# Mutating a minibinder against a GAF domain-containing protein

The target was a GAF domain-containing protein from Alphaproteobacteria.

Target sequence: MTDFTGPLADFDRALSLAATPDAPFDALLELTRAVVGTKLFTFMTADMKTETASRSYTSHPVEYPVSGTKPIHYDRWFDTVHKRRECFVANTLVDIDTVFPDAELIGRLGCGSVINLPVVLGDTLVGTVNMLDVEHHYTPERVALAKAWLSVPAKAAYLASRALG

Starting binder sequence: SNVPLSKLTLEEKKAEFRRLRVEFARENGISVDGRFRRMVERTLERLTEEELDDFIEILRKSSYPMP

Structure prediction before any mutation:
Amino acid sequence: MTDFTGPLADFDRALSLAATPDAPFDALLELTRAVVGTKLFTFMTADMKTETASRSYTSHPVEYPVSGTKPIHYDRWFDTVHKRRECFVANTLVDIDTVFPDAELIGRLGCGSVINLPVVLGDTLVGTVNMLDVEHHYTPERVALAKAWLSVPAKAAYLASRALG
Amino acid sequence: SNVPLSKLTLEEKKAEFRRLRVEFARENGISVDGRFRRMVERTLERLTEEELDDFIEILRKSSYPMP
Repeated sequence: MTDFTGPLADFDRALSLAATPDAPFDALLELTRAVVGTKLFTFMTADMKTETASRSYTSHPVEYPVSGTKPIHYDRWFDTVHKRRECFVANTLVDIDTVFPDAELIGRLGCGSVINLPVVLGDTLVGTVNMLDVEHHYTPERVALAKAWLSVPAKAAYLASRALG
Repeated sequence: SNVPLSKLTLEEKKAEFRRLRVEFARENGISVDGRFRRMVERTLERLTEEELDDFIEILRKSSYPMP
């Protein structure tokens, strides 16, 4: 049985001590590393009233800096995370390149798989947790672990970050 | 300013996609080399026209999805 109660307790303690808007996401990154592993980690904050989003946290600020607000385009990726409230998963760089305009940079960072975990509060998409790793990393088992162990912590990190902002 | 996609042939859409991918690459410090261009061509081989239209709009608007 996979059991991440230890990493989860570490996450809880890190949230209790968080003093900056980034600290909750630093904690979520560490939990994510323990649960599924991730080479590149970002959080997209969505504002569905304005239909815009921004990268509000990144593990790689040189290649993927936090960004200002950008429009959301309704496509099959967004349908997956927003309308269906499901993880988007791709496990080859070629498949990533069918939805993400920056697959070449993703490949240069050693990545070729992605999971985008929707964060929903009040029946509204508020963001996605974006995890990237080597090709074939996000197996069905790892996707299930991410949903089981990261869904509630992601909501907590989002809310804690907003409270500390 | 962008020509509406409804006024482009499929081959013109592919040319626009290539142009936008190069522009995106330069803006983001991605080398425009043979490997890059081969990847762009493989993507064009895999996209439906509807997916190509979506991707062009994402690139034109600098919109999500992106990591």

All structures and binding effects described here came from computation, not from measurement.

## Step 1: M39L

Met39, in the binder's second helix, had no assignable contacts because the starting design could not be placed reliably on the target. With leucine, predicted affinity was far higher, and this variant became the incumbent. Leu39 lay against target Leu93, Val94, Asp97, Ala103 and Glu104. Its branched, less flexible side chain probably fitted this partly hydrophobic patch better.

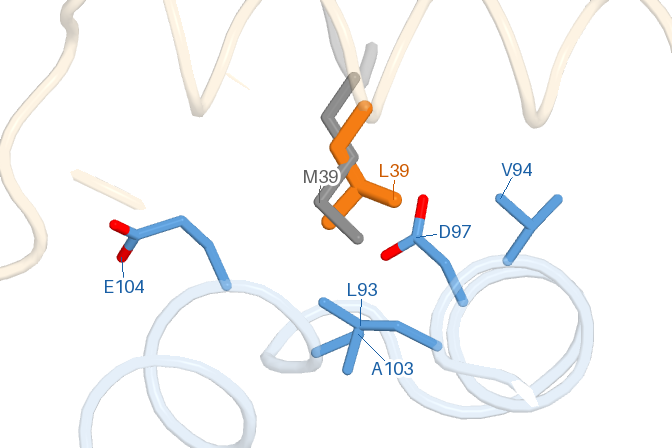
M39L beside target Leu93, Val94, Asp97, Ala103 and Glu104, with the old side chain gray, the new one orange and target residues blue. In every panel, a dashed line is a polar contact in that particular model; some don't hold up in repeat predictions, and the text doesn't count them.

## Step 2: R46K+Y64L

Arg46, in the binder's second helix, touched target Val94 and Thr98 and formed a salt bridge with Asp95, while the binder's loop residue Tyr64 rested on target Pro101. The modelled interaction got weaker, and the incumbent stayed. Lys46 kept the salt bridge but lost Thr98, and Leu64 had no lasting partner. Reduced packing may have been responsible, although binder Lys61 gained contact with target His73.

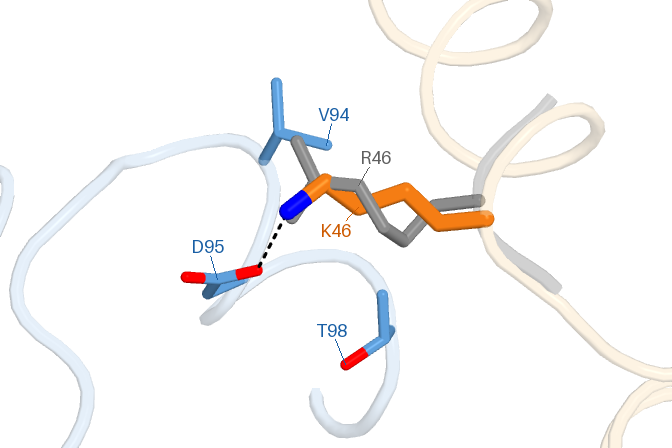
R46K with target Val94, Asp95 and Thr98.

## Step 3: R46V

Binder Arg46, with its reach to target Val94, Asp95 and Thr98, was next shortened to valine. Predicted affinity hardly moved, and arginine was retained. Val46 touched only Val94, so the salt bridge apparently added little, as often happens when charges are exposed to water. This pointed toward Y64L as the liability in step 2, without proving it.

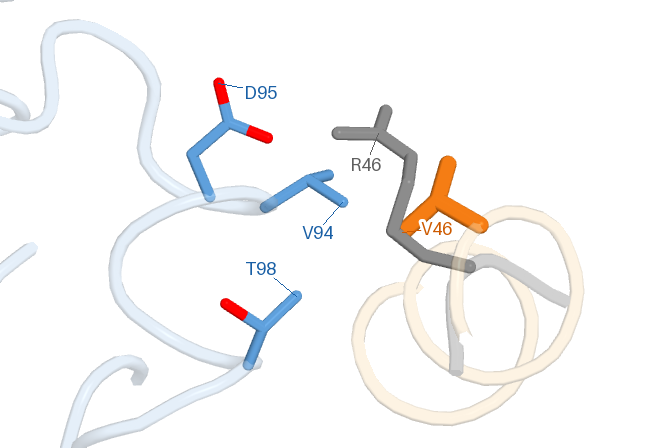
R46V with target Val94, Asp95 and Thr98.

## Step 4: T43N

Thr43, in the binder's second helix, hydrogen-bonded to target Asp97 and sat against both Asp97 and Thr98. The asparagine variant was predicted to bind far more weakly and was dropped. No reliable binding arrangement emerged. Asparagine can also donate hydrogen bonds, but its different reach and shape probably did not suit the site.

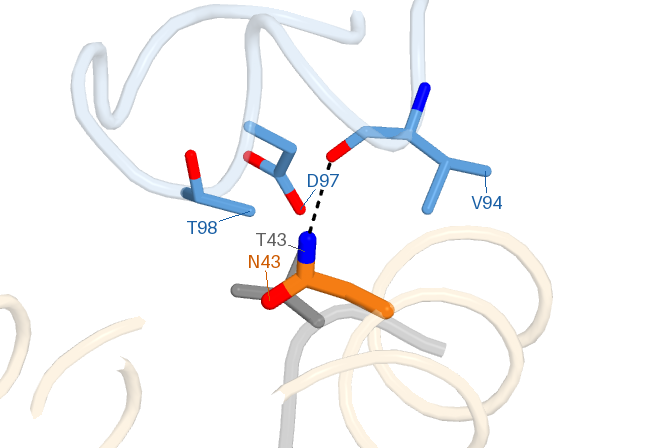
T43N near target Val94, Asp97 and Thr98.

## Step 5: R21Y+P67E

Arg21, in the binder's first helix, formed a salt bridge with target Asp97 and lay on Pro101, hydrogen-bonding to its backbone. The binder's terminal Pro67 nestled among target Tyr64, Phe100, Ile106 and Leu132, its backbone bonded to Arg55. Predicted affinity was far lower, so neither mutation was kept. The complex could no longer be modelled with confidence. Removing a charge pair or putting a charge among hydrophobic residues could each have contributed.

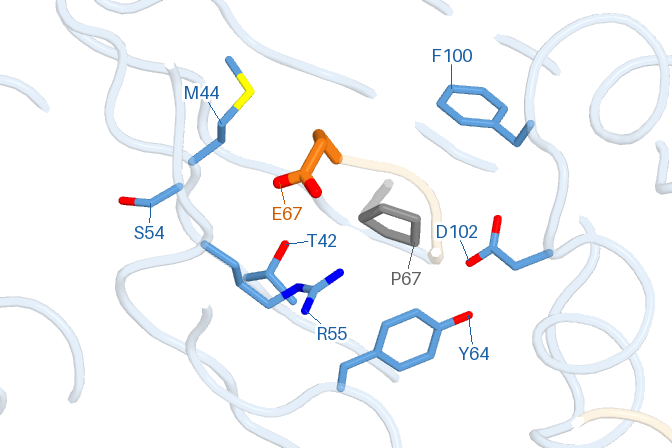
P67E amid target residues including Arg55, Tyr64, Phe100 and Asp102.

## Step 6: S62T

Ser62, in the binder's C-terminal loop, only grazed target Lys70. Threonine made the modelled interaction weaker and was not adopted. Thr62 found no steady partner, while binder Ile30 lost target Leu105 and binder Pro67 lost target Ile106. The branched side chain may have altered the loop's conformation, with effects at a distance.

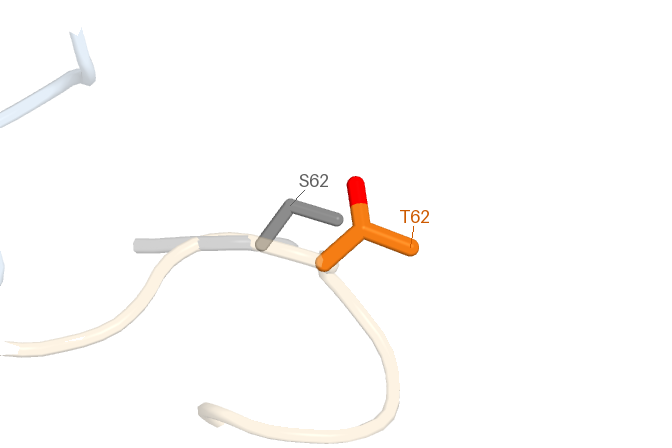
S62T, with no target residue near enough to be drawn.

## Step 7: F24W

Phe24, in the binder's first helix, lay against target Pro101 and Asp102. Predicted affinity was much lower with tryptophan, and the incumbent stood. Trp24 kept those partners, but binder Pro65 lost target Trp77 and Phe100, and binder Met66 picked up Phe100. The larger ring perhaps disturbed how the binder's tail was seated.

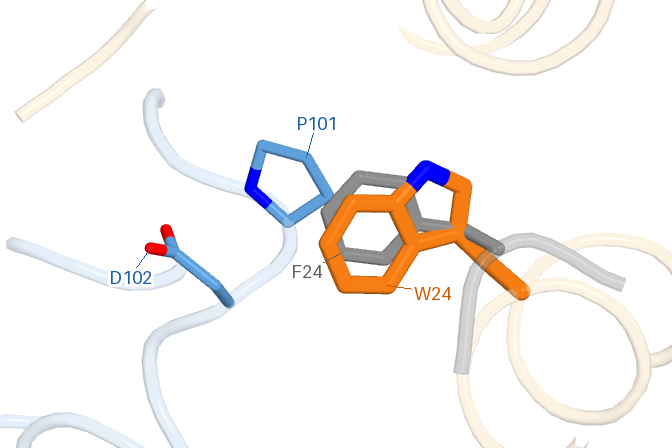
F24W beside target Pro101 and Asp102.

## Step 8: S63A

This mutation removed the hydroxyl from Ser63, a binder loop residue touching target His73. The modelled interaction was essentially unchanged, so serine stayed. Ala63 touched target Pro71 instead, suggesting that either small side chain could serve here.

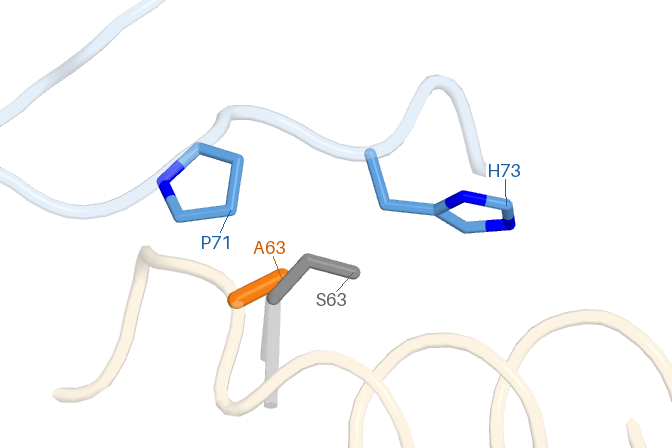
S63A near target Pro71 and His73.

## Step 9: P67E

Binder Pro67, seated among target Tyr64, Phe100, Ile106 and Leu132, was now mutated alone. The variant was predicted to bind more weakly and was set aside. The Glu67 backbone hydrogen-bonded to target Thr42 and Arg55, but of the hydrophobic cluster only Tyr64 remained in contact, and the new carboxylate lay near target Asp102. Binder Ile30 also lost target Leu105. Poorer packing and charge repulsion were the likely costs. The larger drop in step 5 implied that R21Y had done additional harm.

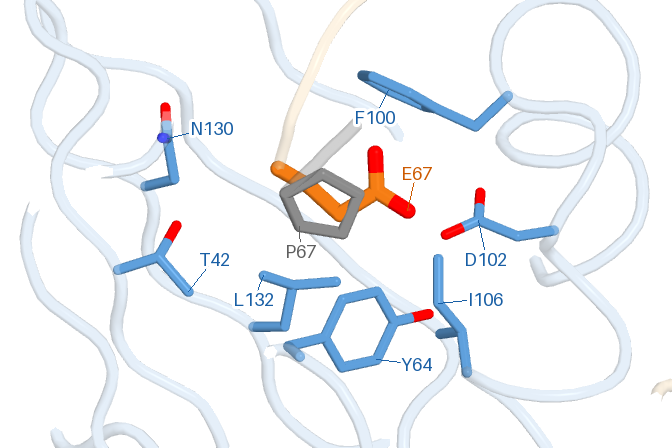
P67E with target residues including Thr42, Tyr64, Phe100, Asp102, Ile106 and Leu132.

## Step 10: I30F+D54F

Binder Ile30, in a loop, touched target Asp102, Glu104 and Leu105, and binder Asp54, in the third helix, hydrogen-bonded to target His73. Together the mutations made the modelled interaction far weaker, and both were discarded. The binder had no dependable placement. Crowding at position 30 or the missing hydrogen bond at 54 might explain this, but the effects were not separated.

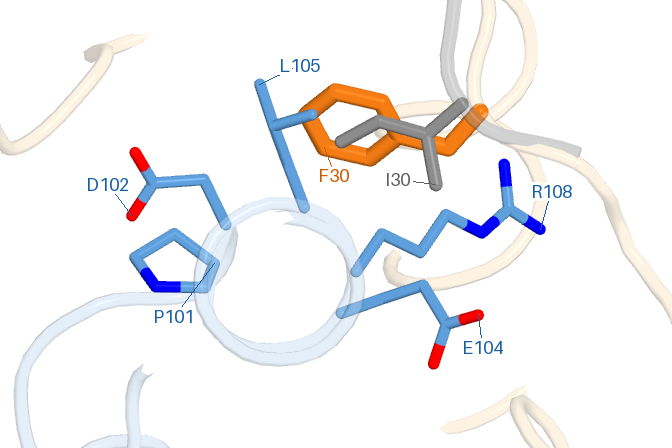
I30F near target Pro101, Asp102, Glu104, Leu105 and Arg108.

## Step 11: F24Y+K61Q

Binder Phe24 rested on target Pro101 and Asp102, while Lys61, in the binder's third helix, brushed target His73. Predicted affinity was lower, leaving the incumbent in place. Both new residues kept those contacts, but binder Tyr64 lost target Pro101, binder Pro65 lost target Trp77, and binder Met66 gained target Phe100. The resemblance to F24W suggested that extra bulk at 24 unsettled the tail, though K61Q could have contributed.

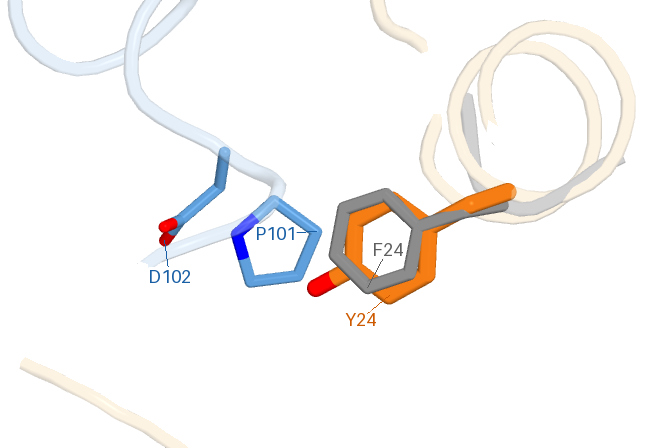
F24Y beside target Pro101 and Asp102.

## Step 12: F36Y+K61A

Phe36, in the binder's second helix, touched target Glu104, and binder Lys61 lightly met target His73. This pair was predicted to bind more tightly and joined M39L in the incumbent. Tyr36 still touched Glu104, whereas Ala61 had no steady contact. Binder Asp33 no longer sat close to Glu104, and relief of that repulsion may have outweighed the contacts that binder Leu39 and Arg46 lost with target Leu93 and Thr98, respectively. Neither mutation could be credited alone.

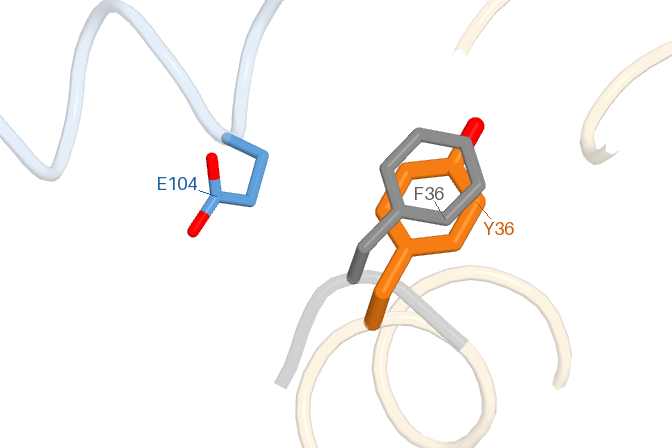
F36Y beside target Glu104.

## Step 13: T43S

Binder Thr43, hydrogen-bonded to target Asp97 and touching Thr98, here lost only its methyl group. The modelled interaction became far weaker, and threonine was retained. As with asparagine, no trustworthy complex emerged. A hydroxyl alone was apparently insufficient; the methyl probably supplied packing and helped aim the hydrogen bond.

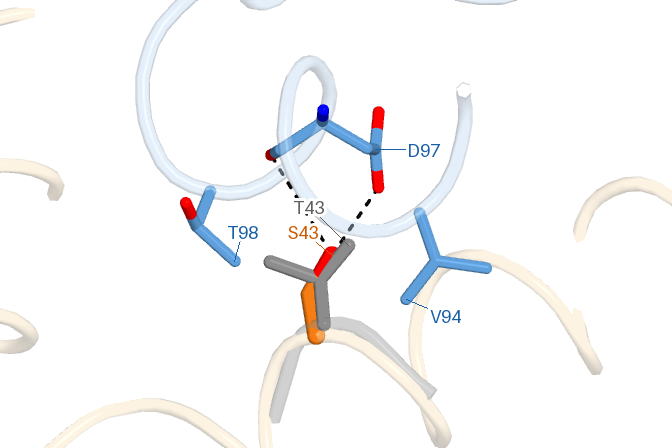
T43S near target Val94, Asp97 and Thr98.

## Step 14: F55Y

Phe55, in the binder's third helix, lay on target Thr98 and Pro101. Predicted affinity was higher with tyrosine, which was carried forward. Tyr55 preserved the packing and added a hydrogen bond to the backbone of target Asp97, a plausible source of the gain. Elsewhere, binder Arg46 regained target Thr98, binder Met66 reached target Ser54, and the backbone of binder Pro67 bonded to target Thr42.

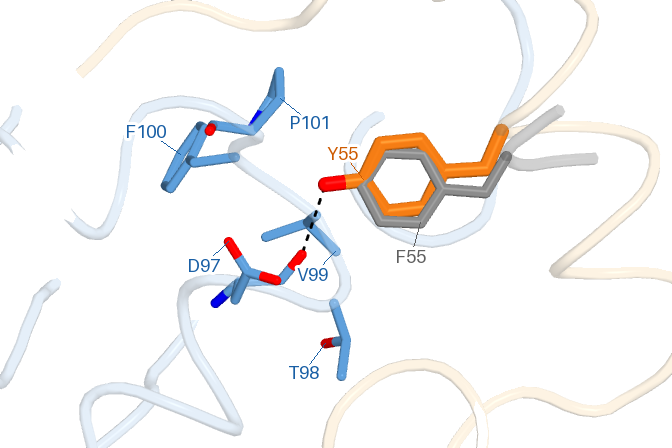
F55Y along target Asp97, Thr98, Val99, Phe100 and Pro101.

## Step 15: R42W+P65Y

Arg42, in the binder's second helix, touched target Val94, and Pro65, in its tail, touched target Trp77 and Phe100. Predicted affinity stayed about level, and the pair was not kept. Trp42 remained on Val94, while Tyr65 added target Asp75, Phe78 and a hydrogen bond to the His73 backbone. Binder Arg35 also formed a salt bridge with target Glu104. However, the tail lost its links to target Ser54 and Thr42, so gains and losses may have cancelled.

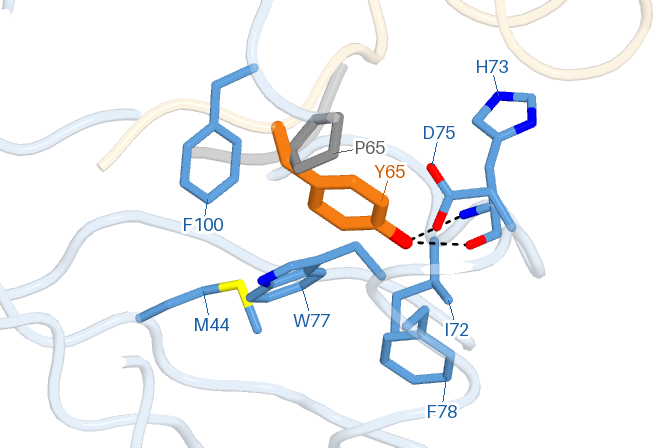
P65Y among target residues including His73, Asp75, Trp77, Phe78 and Phe100.

## Step 16: R42L

Leucine replaced binder Arg42, whose partner was target Val94. The modelled interaction was about as strong as before, and the incumbent remained. Leu42 also touched Val94, suggesting that this contact needed some hydrocarbon surface but no charge.

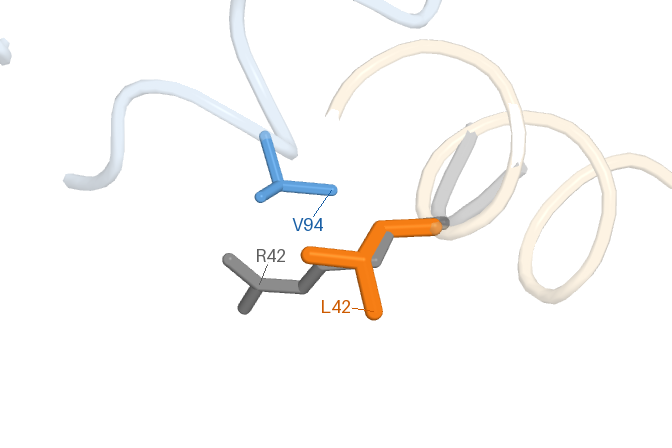
R42L beside target Val94.

## Step 17: I58M

Ile58, in the binder's third helix, lay against target His73 and Asp75. Methionine made no appreciable difference to predicted affinity and was not adopted. Met58 kept the same partners, so the site seemed tolerant of either nonpolar shape, even though some contacts of binder Arg46 and the tail changed.

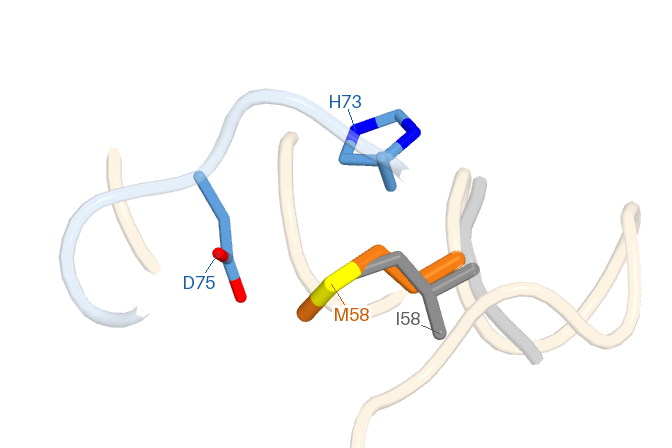
I58M near target His73 and Asp75.

## Step 18: S31A+L59K

Binder Ser31, in a loop, just reached target Arg108, and binder Leu59, in the third helix, pressed on target Pro101. The variant was predicted to bind much more weakly and was dropped. Neither new residue held a steady contact, and the binder shifted, its Arg21 losing target Pro101 and its Ile30 losing target Leu105. Placing a charge beside the nonpolar proline ring seemed the likelier cause, although L59K was not tested alone.

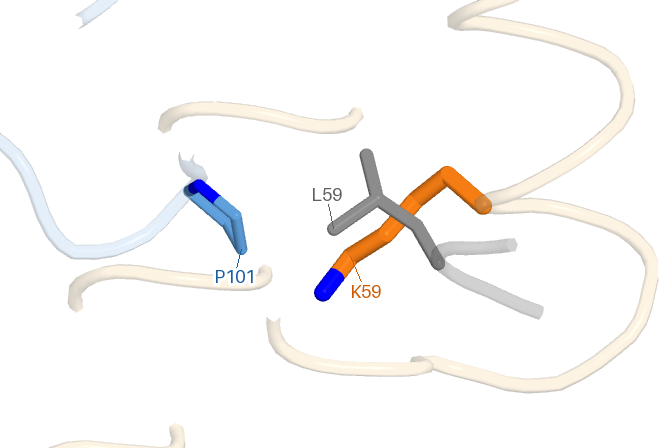
L59K near target Pro101.

## Step 19: M66Y

Met66, in the binder's tail, lay across target strand residues Met44, Ala53, Ser54 and Arg55. With tyrosine, predicted affinity was much the same, so methionine stayed. Tyr66 kept those neighbours, reached target Lys70 and hydrogen-bonded to the Ala53 backbone. The contacts did not explain why these additions brought no benefit.

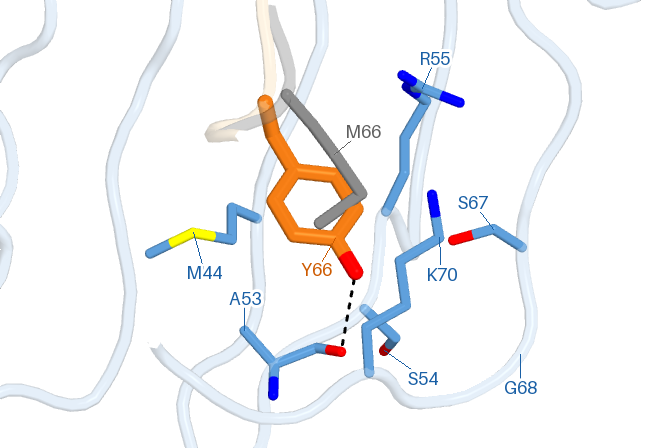
M66Y with target residues including Met44, Ala53, Ser54, Arg55 and Lys70.

## The final design: F36Y+M39L+F55Y+K61A

The best design overall was the incumbent from step 14. Its interface was modelled with confidence, and its predicted affinity was far higher than that of the start.

Final binder sequence: SNVPLSKLTLEEKKAEFRRLRVEFARENGISVDGRYRRLVERTLERLTEEELDDYIEILRASSYPMP

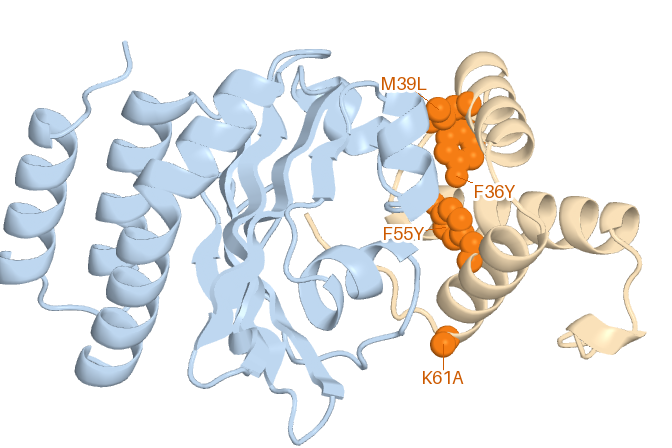
The whole final complex, with the target pale blue, the binder pale orange and side chains that differ from the start as orange spheres.

## What this target wanted from a binder

The predictions favored a close fit to the target stretch from Val94 to Leu105. On the binder, that meant leucine at 39 against Val94 and Asp97, threonine at 43 to combine packing with a hydrogen bond to Asp97, and tyrosine at 55 to reach the Asp97 backbone. Around target Pro101, they favored binder Phe24 over larger rings and, on evidence from paired mutations, a positively charged Arg21, a nonpolar Leu59 and an aromatic Tyr64. The binder's terminal Pro67 suited the hydrophobic cluster around target Phe100. Binder Tyr36 and Ala61 were supported only as a pair.

Binder positions 42, 46, 58, 63 and 66 tolerated the single mutations tried, and extra contacts did not by themselves raise predicted affinity. The predictions argued against serine or asparagine at 43, threonine at 62, phenylalanines at 30 and 54 together, and charged side chains at nonpolar contacts, including an acid at 67 beside target Asp102.